# Fitting a helical minibinder to a carboxypeptidase regulatory-like domain

The site on this carboxypeptidase regulatory-like domain-containing protein poses a problem of mixed chemistry. Its strands display nonpolar side chains among polar ones, and the surrounding loops add prolines, charges and exposed backbone. A binder has to cover the greasy parts while compensating any polar group it cuts off from water.

Target sequence: MPIITKPSSIPLATLLAGIALAGCQDSGPAIAPVSGTVTHHGKAVPNLTINFIPNNGRPSWGMTDSSGYYWLHWDEDHDGAEVGTHQVSVAFVPGSQGAESGRTKTPPATPAEQTAISSKYGIEKSPLILEVKPGSQTIDLKLD

Starting minibinder, 63 residues: QHFFKKVWFILQKMSEEELEKLKNVLERMMREMEEHGGDEDARLIVEQIYQFVIIMLRYLEKQ

In silico complex, binder last:
């Protein structure tokens, strides 16, 4: 086979696939600041991590302080979450890890409350599907 | 609070291969803790790091 007999065997899609290898780079998704308060039966819930998992894109997470307040972290340089639809789920952490910055000291959730919250709103079963819109916003989570 | 924030950012820098190895280590640790019982705080910490690893692996698999 002569050297030039297959120039058409290098289709544009193959070249684009090679360029798309660098497509792991973030091309600047829209990030919106998100914060809020987490409650269960009207009571703030400290020591809770919050996961915002988009359908496509980078997940964000936060953690409630002693007053049940959280804000989301996207990466080291940006706070917030990508604009779009997210599955939202939660998990408890030890009190030594969570509660240092709140203005109001809410007692830790009891073991029974932790089980109720975790069984319904954990990453496997959480029914929370929330929309993150452009611009700074407050998203309160009522985990009843 | 600073601990899990640092862990989250460290995990975001890890390759899929590194995260898979870490996942296996954490799974072994959780089995050991289940068999022997023990420190609830340590269990919660390991489980949270494991959850972070699973979240990051799912994200990377979609890239």
């Amino acid at each position: 086979m002569p050297i030039i007999t297959k120039p058409s065997s290098i289709p544009l899609a193959t070249l684009l696939a090679g360029i798309a290898l660098a497509g792991c780079q973030d091309s600047g998704p829209a990030i919106a600041p998100v914060s809020g308060t987490v409650t269960h039966h009207g009571k703030a819930v400290p020591n809770l991590t919050i996961n915002f998992i988009p359908n496509n894109g980078r997940p964000s997470w936060g953690m409630t302080d002693s007053s049940g307040y959280y804000w989301l972290h996207w990466d080291e340089d940006h706070d917030g979450a990508e604009v779009g639809t997210h599955q939202v789920s939660v998990a408890f952490v030890p009190g030594s890890q969570g509660a240092e910055s709140g203005r109001t000291k809410t007692p830790p959730a009891t073991p029974a409350e932790q089980t109720a919250i975790s069984s319904k709103y954990g990453i496997e079963k959480s029914p929370l599907i929330l929309e993150v819109k452009p611009g700074s916003q407050t998203i309160d989570l009522k985990l009843d | 609070q600073h601990f899990f924030k640092k862990v989250w950012f460290i995990l975001q820098k890890m390759s899929e291969e590194e995260l898979e190895k870490l996942k296996n280590v954490l799974e072994r640790m959780m089995r050991e803790m289940e068999e022997h019982g023990g420190d609830e705080d340590a269990r919660l910490i390991v489980e949270q790091i494991y959850q972070f690893v699973i979240i990051m692996l799912r994200y990377l698999e979609k890239q």

Every structure here is predicted, and every verdict on binding is computed from those models rather than measured.

At the start, binder helix 1 lies across the target's Trp61 and the stretch from His73 to Glu76. Helix 3 runs from target Pro94 past Ile123 to the loop around Pro59. Each round applies substitutions to the running best, initially this design.

## The strand face and the Pro94 loop

Round 1 makes W8F in helix 1, which is predicted to be beneficial. The binder's tryptophan rests against target Pro59 and Trp61, whereas phenylalanine meets Thr49, Trp61 and Met63. The pose shifts, bringing binder Phe9, Leu44 and Ile54 against target Trp61, Val93 and Ile123, respectively, while binder Phe4 leaves Trp61 and Val93. The smaller ring may let both helices settle more closely. W8F is carried forward.

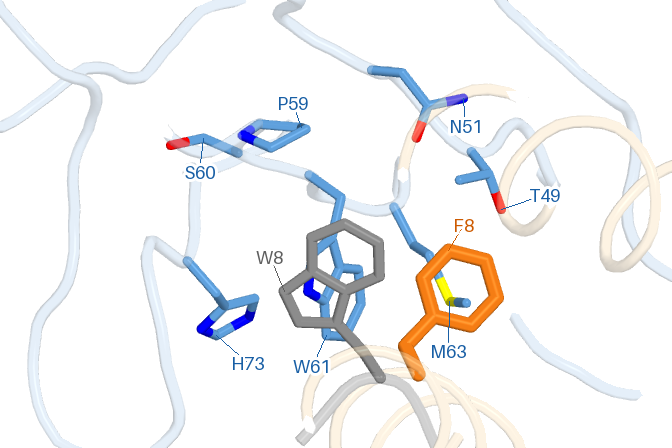
W8F, with the old side chain gray, the new one orange, and target residues including Thr49, Trp61 and Met63 blue. Here and below, any dashes link polar atoms that lie close in one sampled model; only those that persist from model to model count as bonds in the text.

In round 2, D41E/L44H comes out behind in the prediction. On helix 3, binder Leu44 spans target Phe92, Val93 and Pro94, but histidine keeps only Pro94. Binder Asp41 also leans on Pro94, while glutamate merely grazes it and Gly95. A polar ring probably suits this nonpolar stretch less well, though either substitution could be responsible.

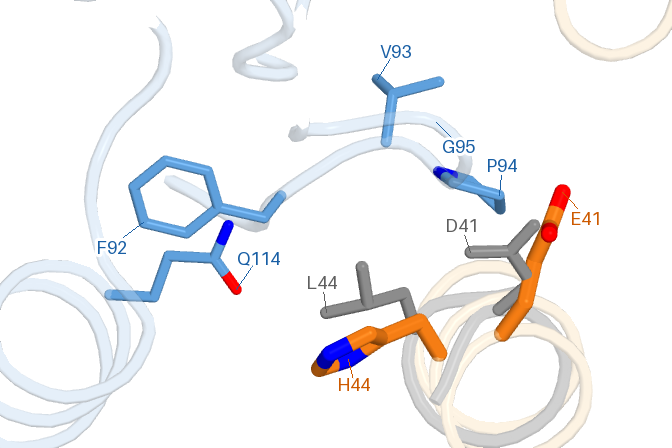
D41E/L44H beside target Phe92, Val93, Pro94 and Gly95.

Round 3, F8L/M56Y, is predicted to be deleterious. Binder Leu8 retains target Trp61 and Met63 but loses Thr49. On helix 3, Tyr56 keeps the methionine's contact with target Pro59 and adds a hydrogen bond to Arg58, while binder Ile54 parts from target Ile123. The added bond apparently fails to repay the lost packing.

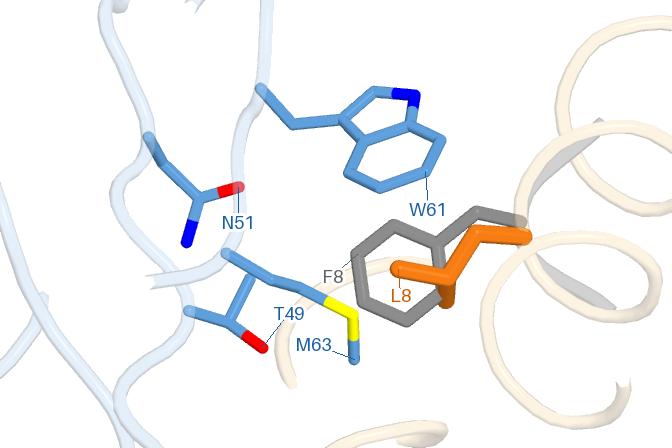
F8L among target Thr49, Asn51, Trp61 and Met63.

E40L, in round 4, is predicted to be severely damaging. Binder Glu40 only brushes target Gln114, and leucine finds no lasting partner, although binder Phe4 gains target Val93. These contacts do not explain so large a loss.

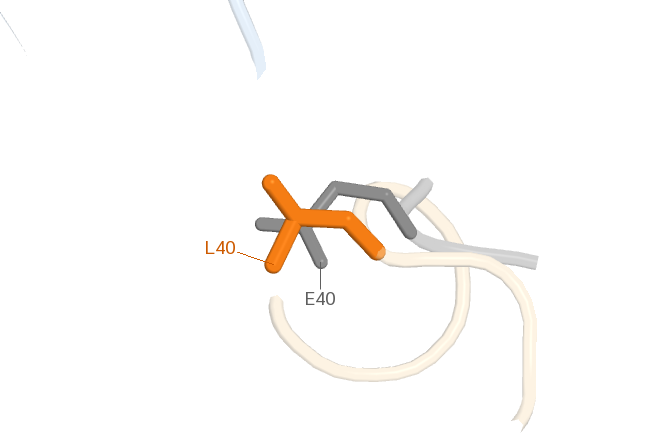
E40L, with the old binder laid onto the new pose and no target residue near enough to draw.

Round 5 tries F8M/F52L and falls far behind in the prediction. Binder Met8 holds target Trp61 but gives up Thr49 and Met63. On helix 3, Phe52 also lies against Trp61, whereas leucine only skims target Asn51. Removing both rings plausibly leaves the strand face poorly covered, but their shares of the loss cannot be separated.

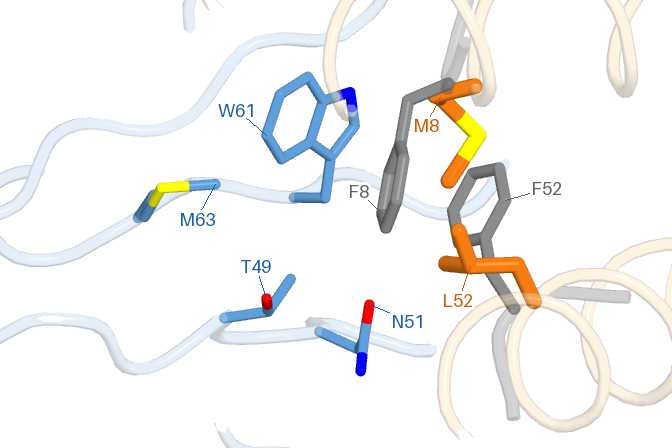
F8M/F52L with target Thr49, Asn51, Trp61 and Met63.

## Helix 1 and the surroundings of Trp61

Round 6 brings K5E/I10M, predicted to be advantageous. Binder Glu5 lies against target Trp61 just as the lysine does, and neither isoleucine nor methionine at position 10 has a consistent target partner. The visible gain is at binder Gln12, which now touches target Arg58 and hydrogen-bonds to Trp61. The benefit may therefore be indirect, and it cannot be assigned to either substitution. Both join the running best.

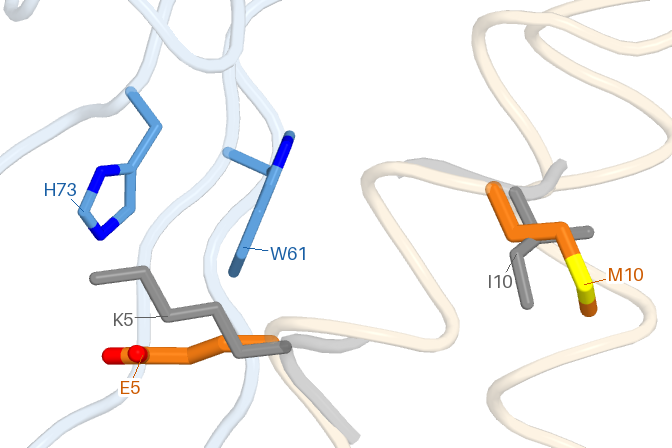
K5E/I10M with target Trp61 and His73.

With F9M, round 7 comes out far behind in the prediction. Binder Phe9 stretches across target Trp61, His73, Asp75 and Glu76, while methionine reaches only Trp61 and His73. Nearby, binder Gln12 loses its hydrogen bond to the backbone of target Trp74. A broad, rigid ring seems to support this loop better than a flexible chain does.

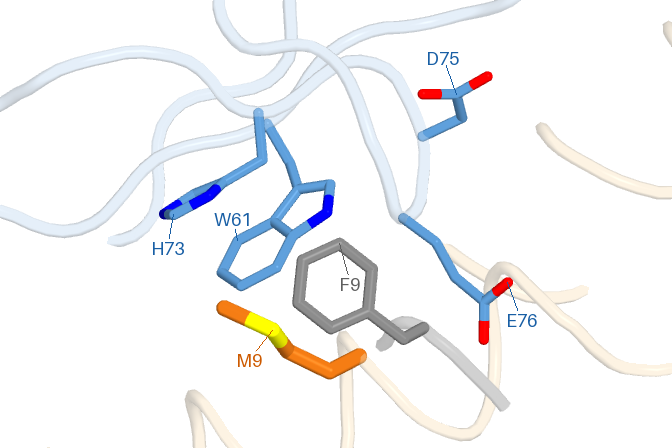
F9M facing target Trp61, His73, Asp75 and Glu76.

Round 8, Q12V/K62L, is predicted to be strongly deleterious. In the running best, binder Gln12 hydrogen-bonds to target Trp61 and the backbone of Pro59 and Trp74, and binder Lys62 bonds to the backbone of target Asn55. The variant cannot be placed reliably, so its contacts are unknown. Neither new side chain can form hydrogen bonds, which is a plausible cause.

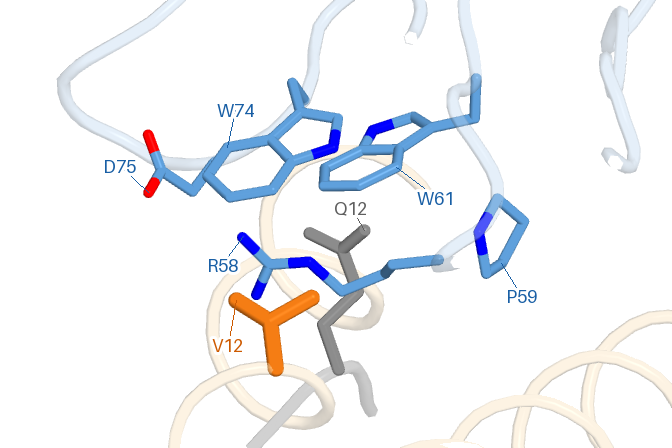
Q12V with target Arg58, Pro59, Trp61 and Trp74.

In round 9, F9G is predicted to be highly damaging. Of the surface covered by binder Phe9, glycine retains only a faint touch on target Trp61, and new hydrogen bonds from binder Gln48 to the backbone of target Ala91 and Phe92 do not compensate. Glycine may also loosen the helix, but the methionine result suggests that the missing ring is the shared problem.

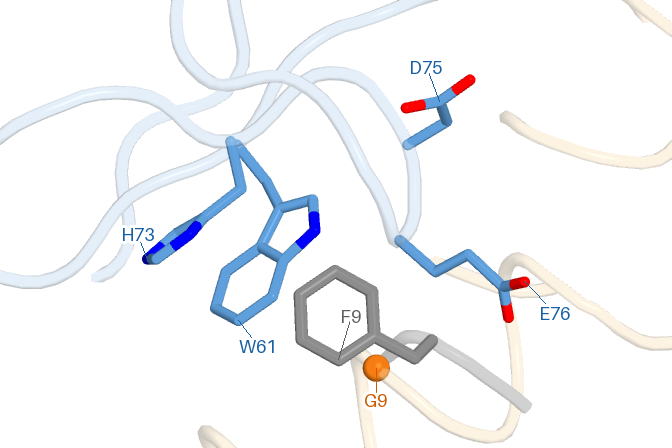
F9G opposite target Trp61, His73, Asp75 and Glu76.

F52Q/M56E puts round 10 behind in the prediction. Binder residue 52 exchanges contact with target Trp61 for a hydrogen bond to Asn51, and residue 56 exchanges target Pro59 for a salt bridge to Arg58. Binder Gln12 also loses its bond to Trp61. Polar groups must shed water to pair up, so the new links may be worth less than the contacts they replace.

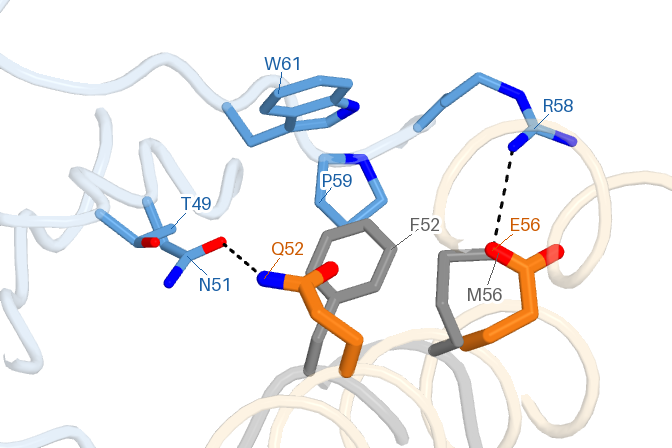
F52Q/M56E near target Asn51, Arg58, Pro59 and Trp61.

## The binder's N-terminus and the flanking target loops

Round 11 makes Q1N, which is predicted to be neutral. Binder Gln1 has no regular partner, while asparagine reaches target Met63, and binder Gln12 slips off target Arg58. A contact from a presumably mobile chain end may count for little. The running best is unchanged.

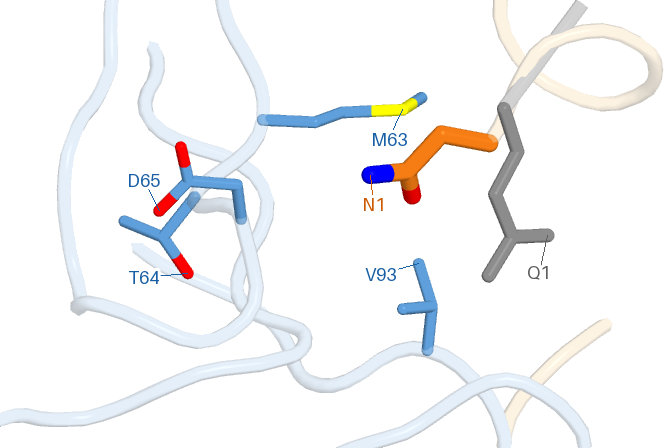
Q1N near target Met63, Thr64, Asp65 and Val93.

In round 12, L44F/I54V lands far behind in the prediction. Binder Phe44 keeps target Pro94 but lacks the leucine's contact with Val93, and binder Asp41 loses Pro94. The shorter Val54 hardly reaches target Ile123. Extra bulk at one position and reduced reach at the other could each unsettle helix 3.

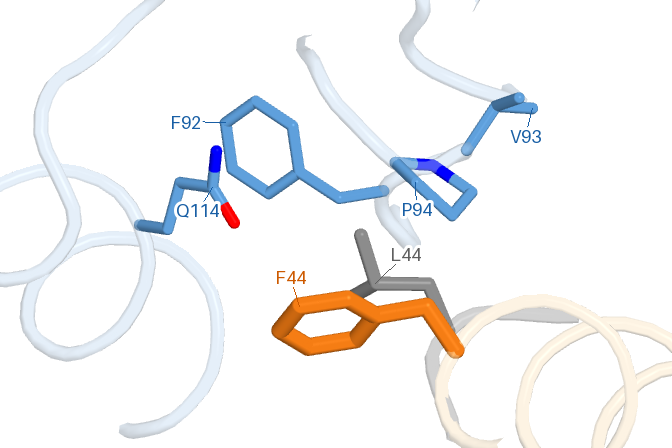
L44F beside target Phe92, Val93 and Pro94.

Round 13, Q1N/F4L, is predicted to be deleterious. Binder Asn1 makes only glancing contact with target Met63, Ala99 and Glu100. Leucine at binder position 4 keeps Met63 but trades target Pro94 for Val93. Since Q1N alone is neutral, F4L is the likelier cause, perhaps because the ring better spans the gap between strand and loop.

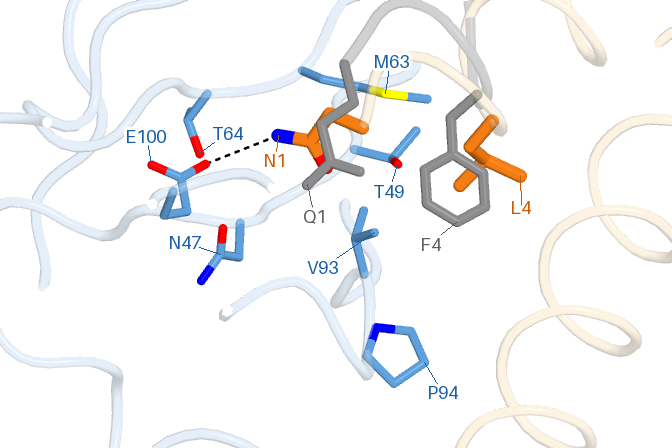
Q1N/F4L with target Met63, Val93, Pro94 and Glu100.

Q12E, in round 14, is predicted to be very damaging. Binder Glu12 forms a salt bridge with target Arg58 and keeps the bond to Trp61, but loses the glutamine's bonds to the backbone of Pro59 and Trp74. An amide can donate hydrogen bonds to backbone carbonyls, and a carboxylate cannot. A need for that donor would also fit round 8, where valine takes this position.

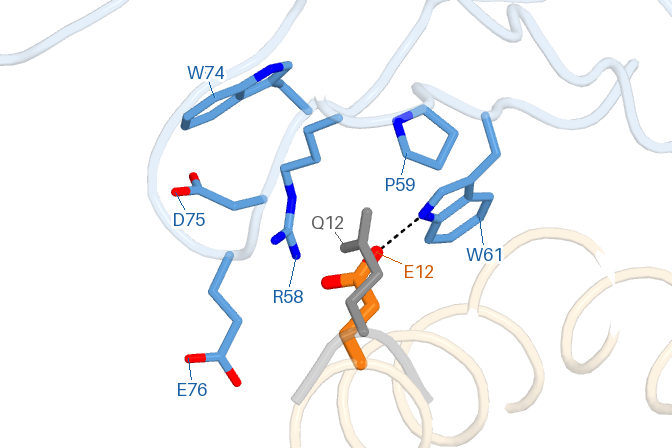
Q12E among target Arg58, Pro59, Trp61 and Trp74.

## Helix 3 and its neighbours

Round 15 pairs E5R/F52Q, predicted to be tolerated with no net gain. Binder Arg5 keeps target Trp61 and adds His73, while binder Gln52 again leaves Trp61 to bond with Asn51. Helix 1 rearranges its contacts: Phe4 gains target Trp61 and loses Pro94, and Phe8 moves from target Thr49 and Met63 to Ser60 and His73. One substitution may offset the other, but neither an acid at position 5 nor a ring at 52 appears indispensable. The pair is not retained.

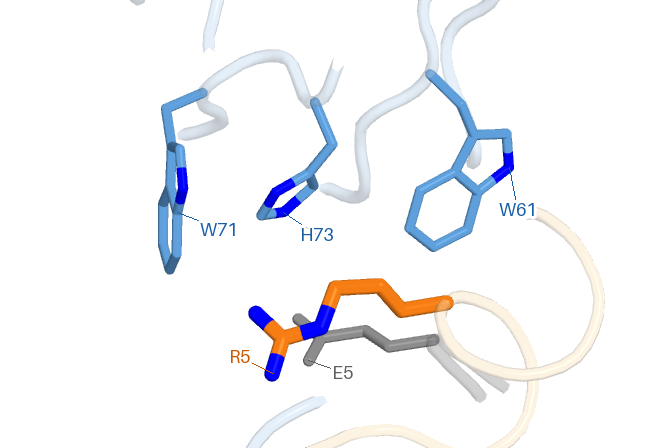
E5R beside target Trp61, Trp71 and His73.

For round 16, the prediction places L44V/Y59F far behind. Binder Val44 touches target Pro94 but no longer Val93, and binder Asp41 and Ile54 lose target Pro94 and Ile123, respectively. Binder Phe59 preserves the tyrosine's contacts with target Gly57, Arg58 and Pro59. This points toward position 44, although a role for the missing hydroxyl is not excluded.

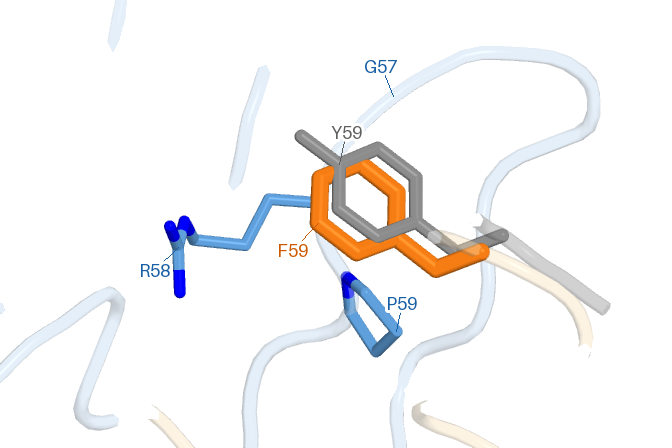
Y59F against target Gly57, Arg58 and Pro59.

Round 17 introduces Q1Y/Q51F, predicted to be strongly deleterious. Binder Tyr1 gains target Met63, and Phe51 meets target Ile123 as the glutamine does. Meanwhile, binder Phe8 loses Met63, and Gln12 loses both its contact with target Arg58 and its bond to Trp61. The added rings may disturb more valuable interactions, though neither is tested alone.

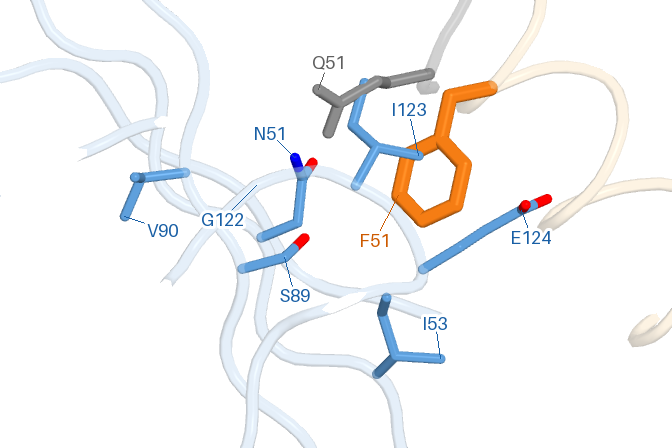
Q51F near target Asn51, Ile53 and Ile123.

In round 18, K21E comes out level in the prediction. Binder position 21 lies on helix 2, and neither lysine nor glutamate engages the target there, which probably explains why reversing the charge matters so little. The running best stands.

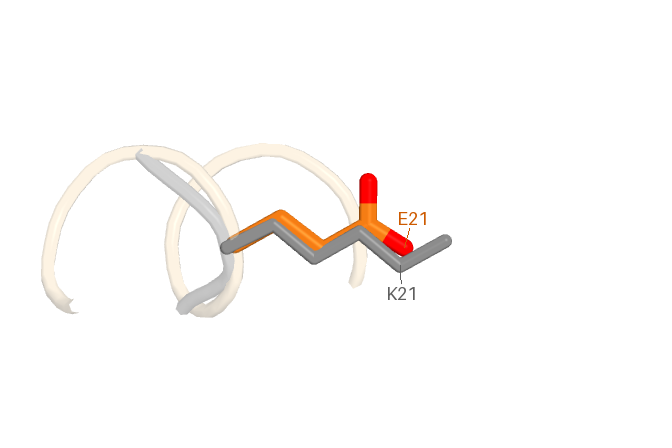
K21E, with no target residue close enough to be shown.

## The whole interface

The overall best is the round 6 design, carrying K5E/W8F/I10M. It comes out far ahead of the start in the prediction, and its interface is modelled with confidence.

Final sequence: QHFFEKVFFMLQKMSEEELEKLKNVLERMMREMEEHGGDEDARLIVEQIYQFVIIMLRYLEKQ

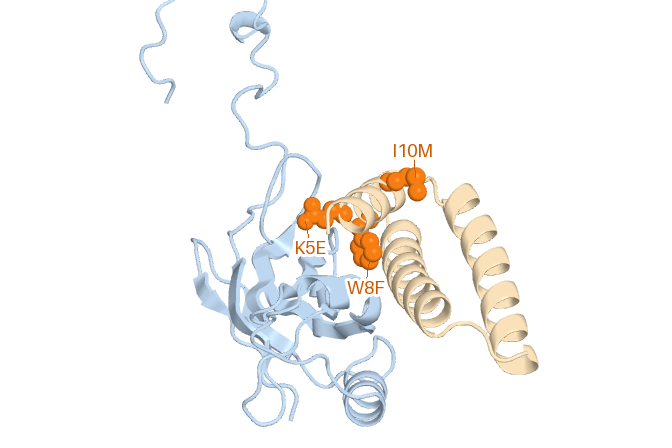
The final complex, with the target pale blue, the binder pale orange, and the side chains changed by K5E/W8F/I10M as orange spheres.

On binder helix 1, the predictions favor phenylalanines at positions 4, 8 and 9, covering target Met63, Trp61 and the stretch beyond His73. Phenylalanine beats tryptophan at 8, and both methionine and glycine at 9. Position 12 favors glutamine, apparently because its amide can bond to the target backbone. Glu5 and Met10 are supported only as a pair.

On helix 3, the evidence comes mostly from paired substitutions and is less certain. It favors Leu44 against target Val93 and Pro94, Ile54 against Ile123, and Met56 against Pro59. Binder Phe52 lies on target Trp61 but can give way to glutamine alongside Arg5. Binder Gln51, Tyr59 and Lys62 are prudent to keep, as is Glu40, although its role is unexplained.

The predictions argue against shrinking the phenylalanines of helix 1, removing the hydrogen-bond donor at position 12, or accepting a new salt bridge or peripheral contact at the expense of existing packing and backbone hydrogen bonds.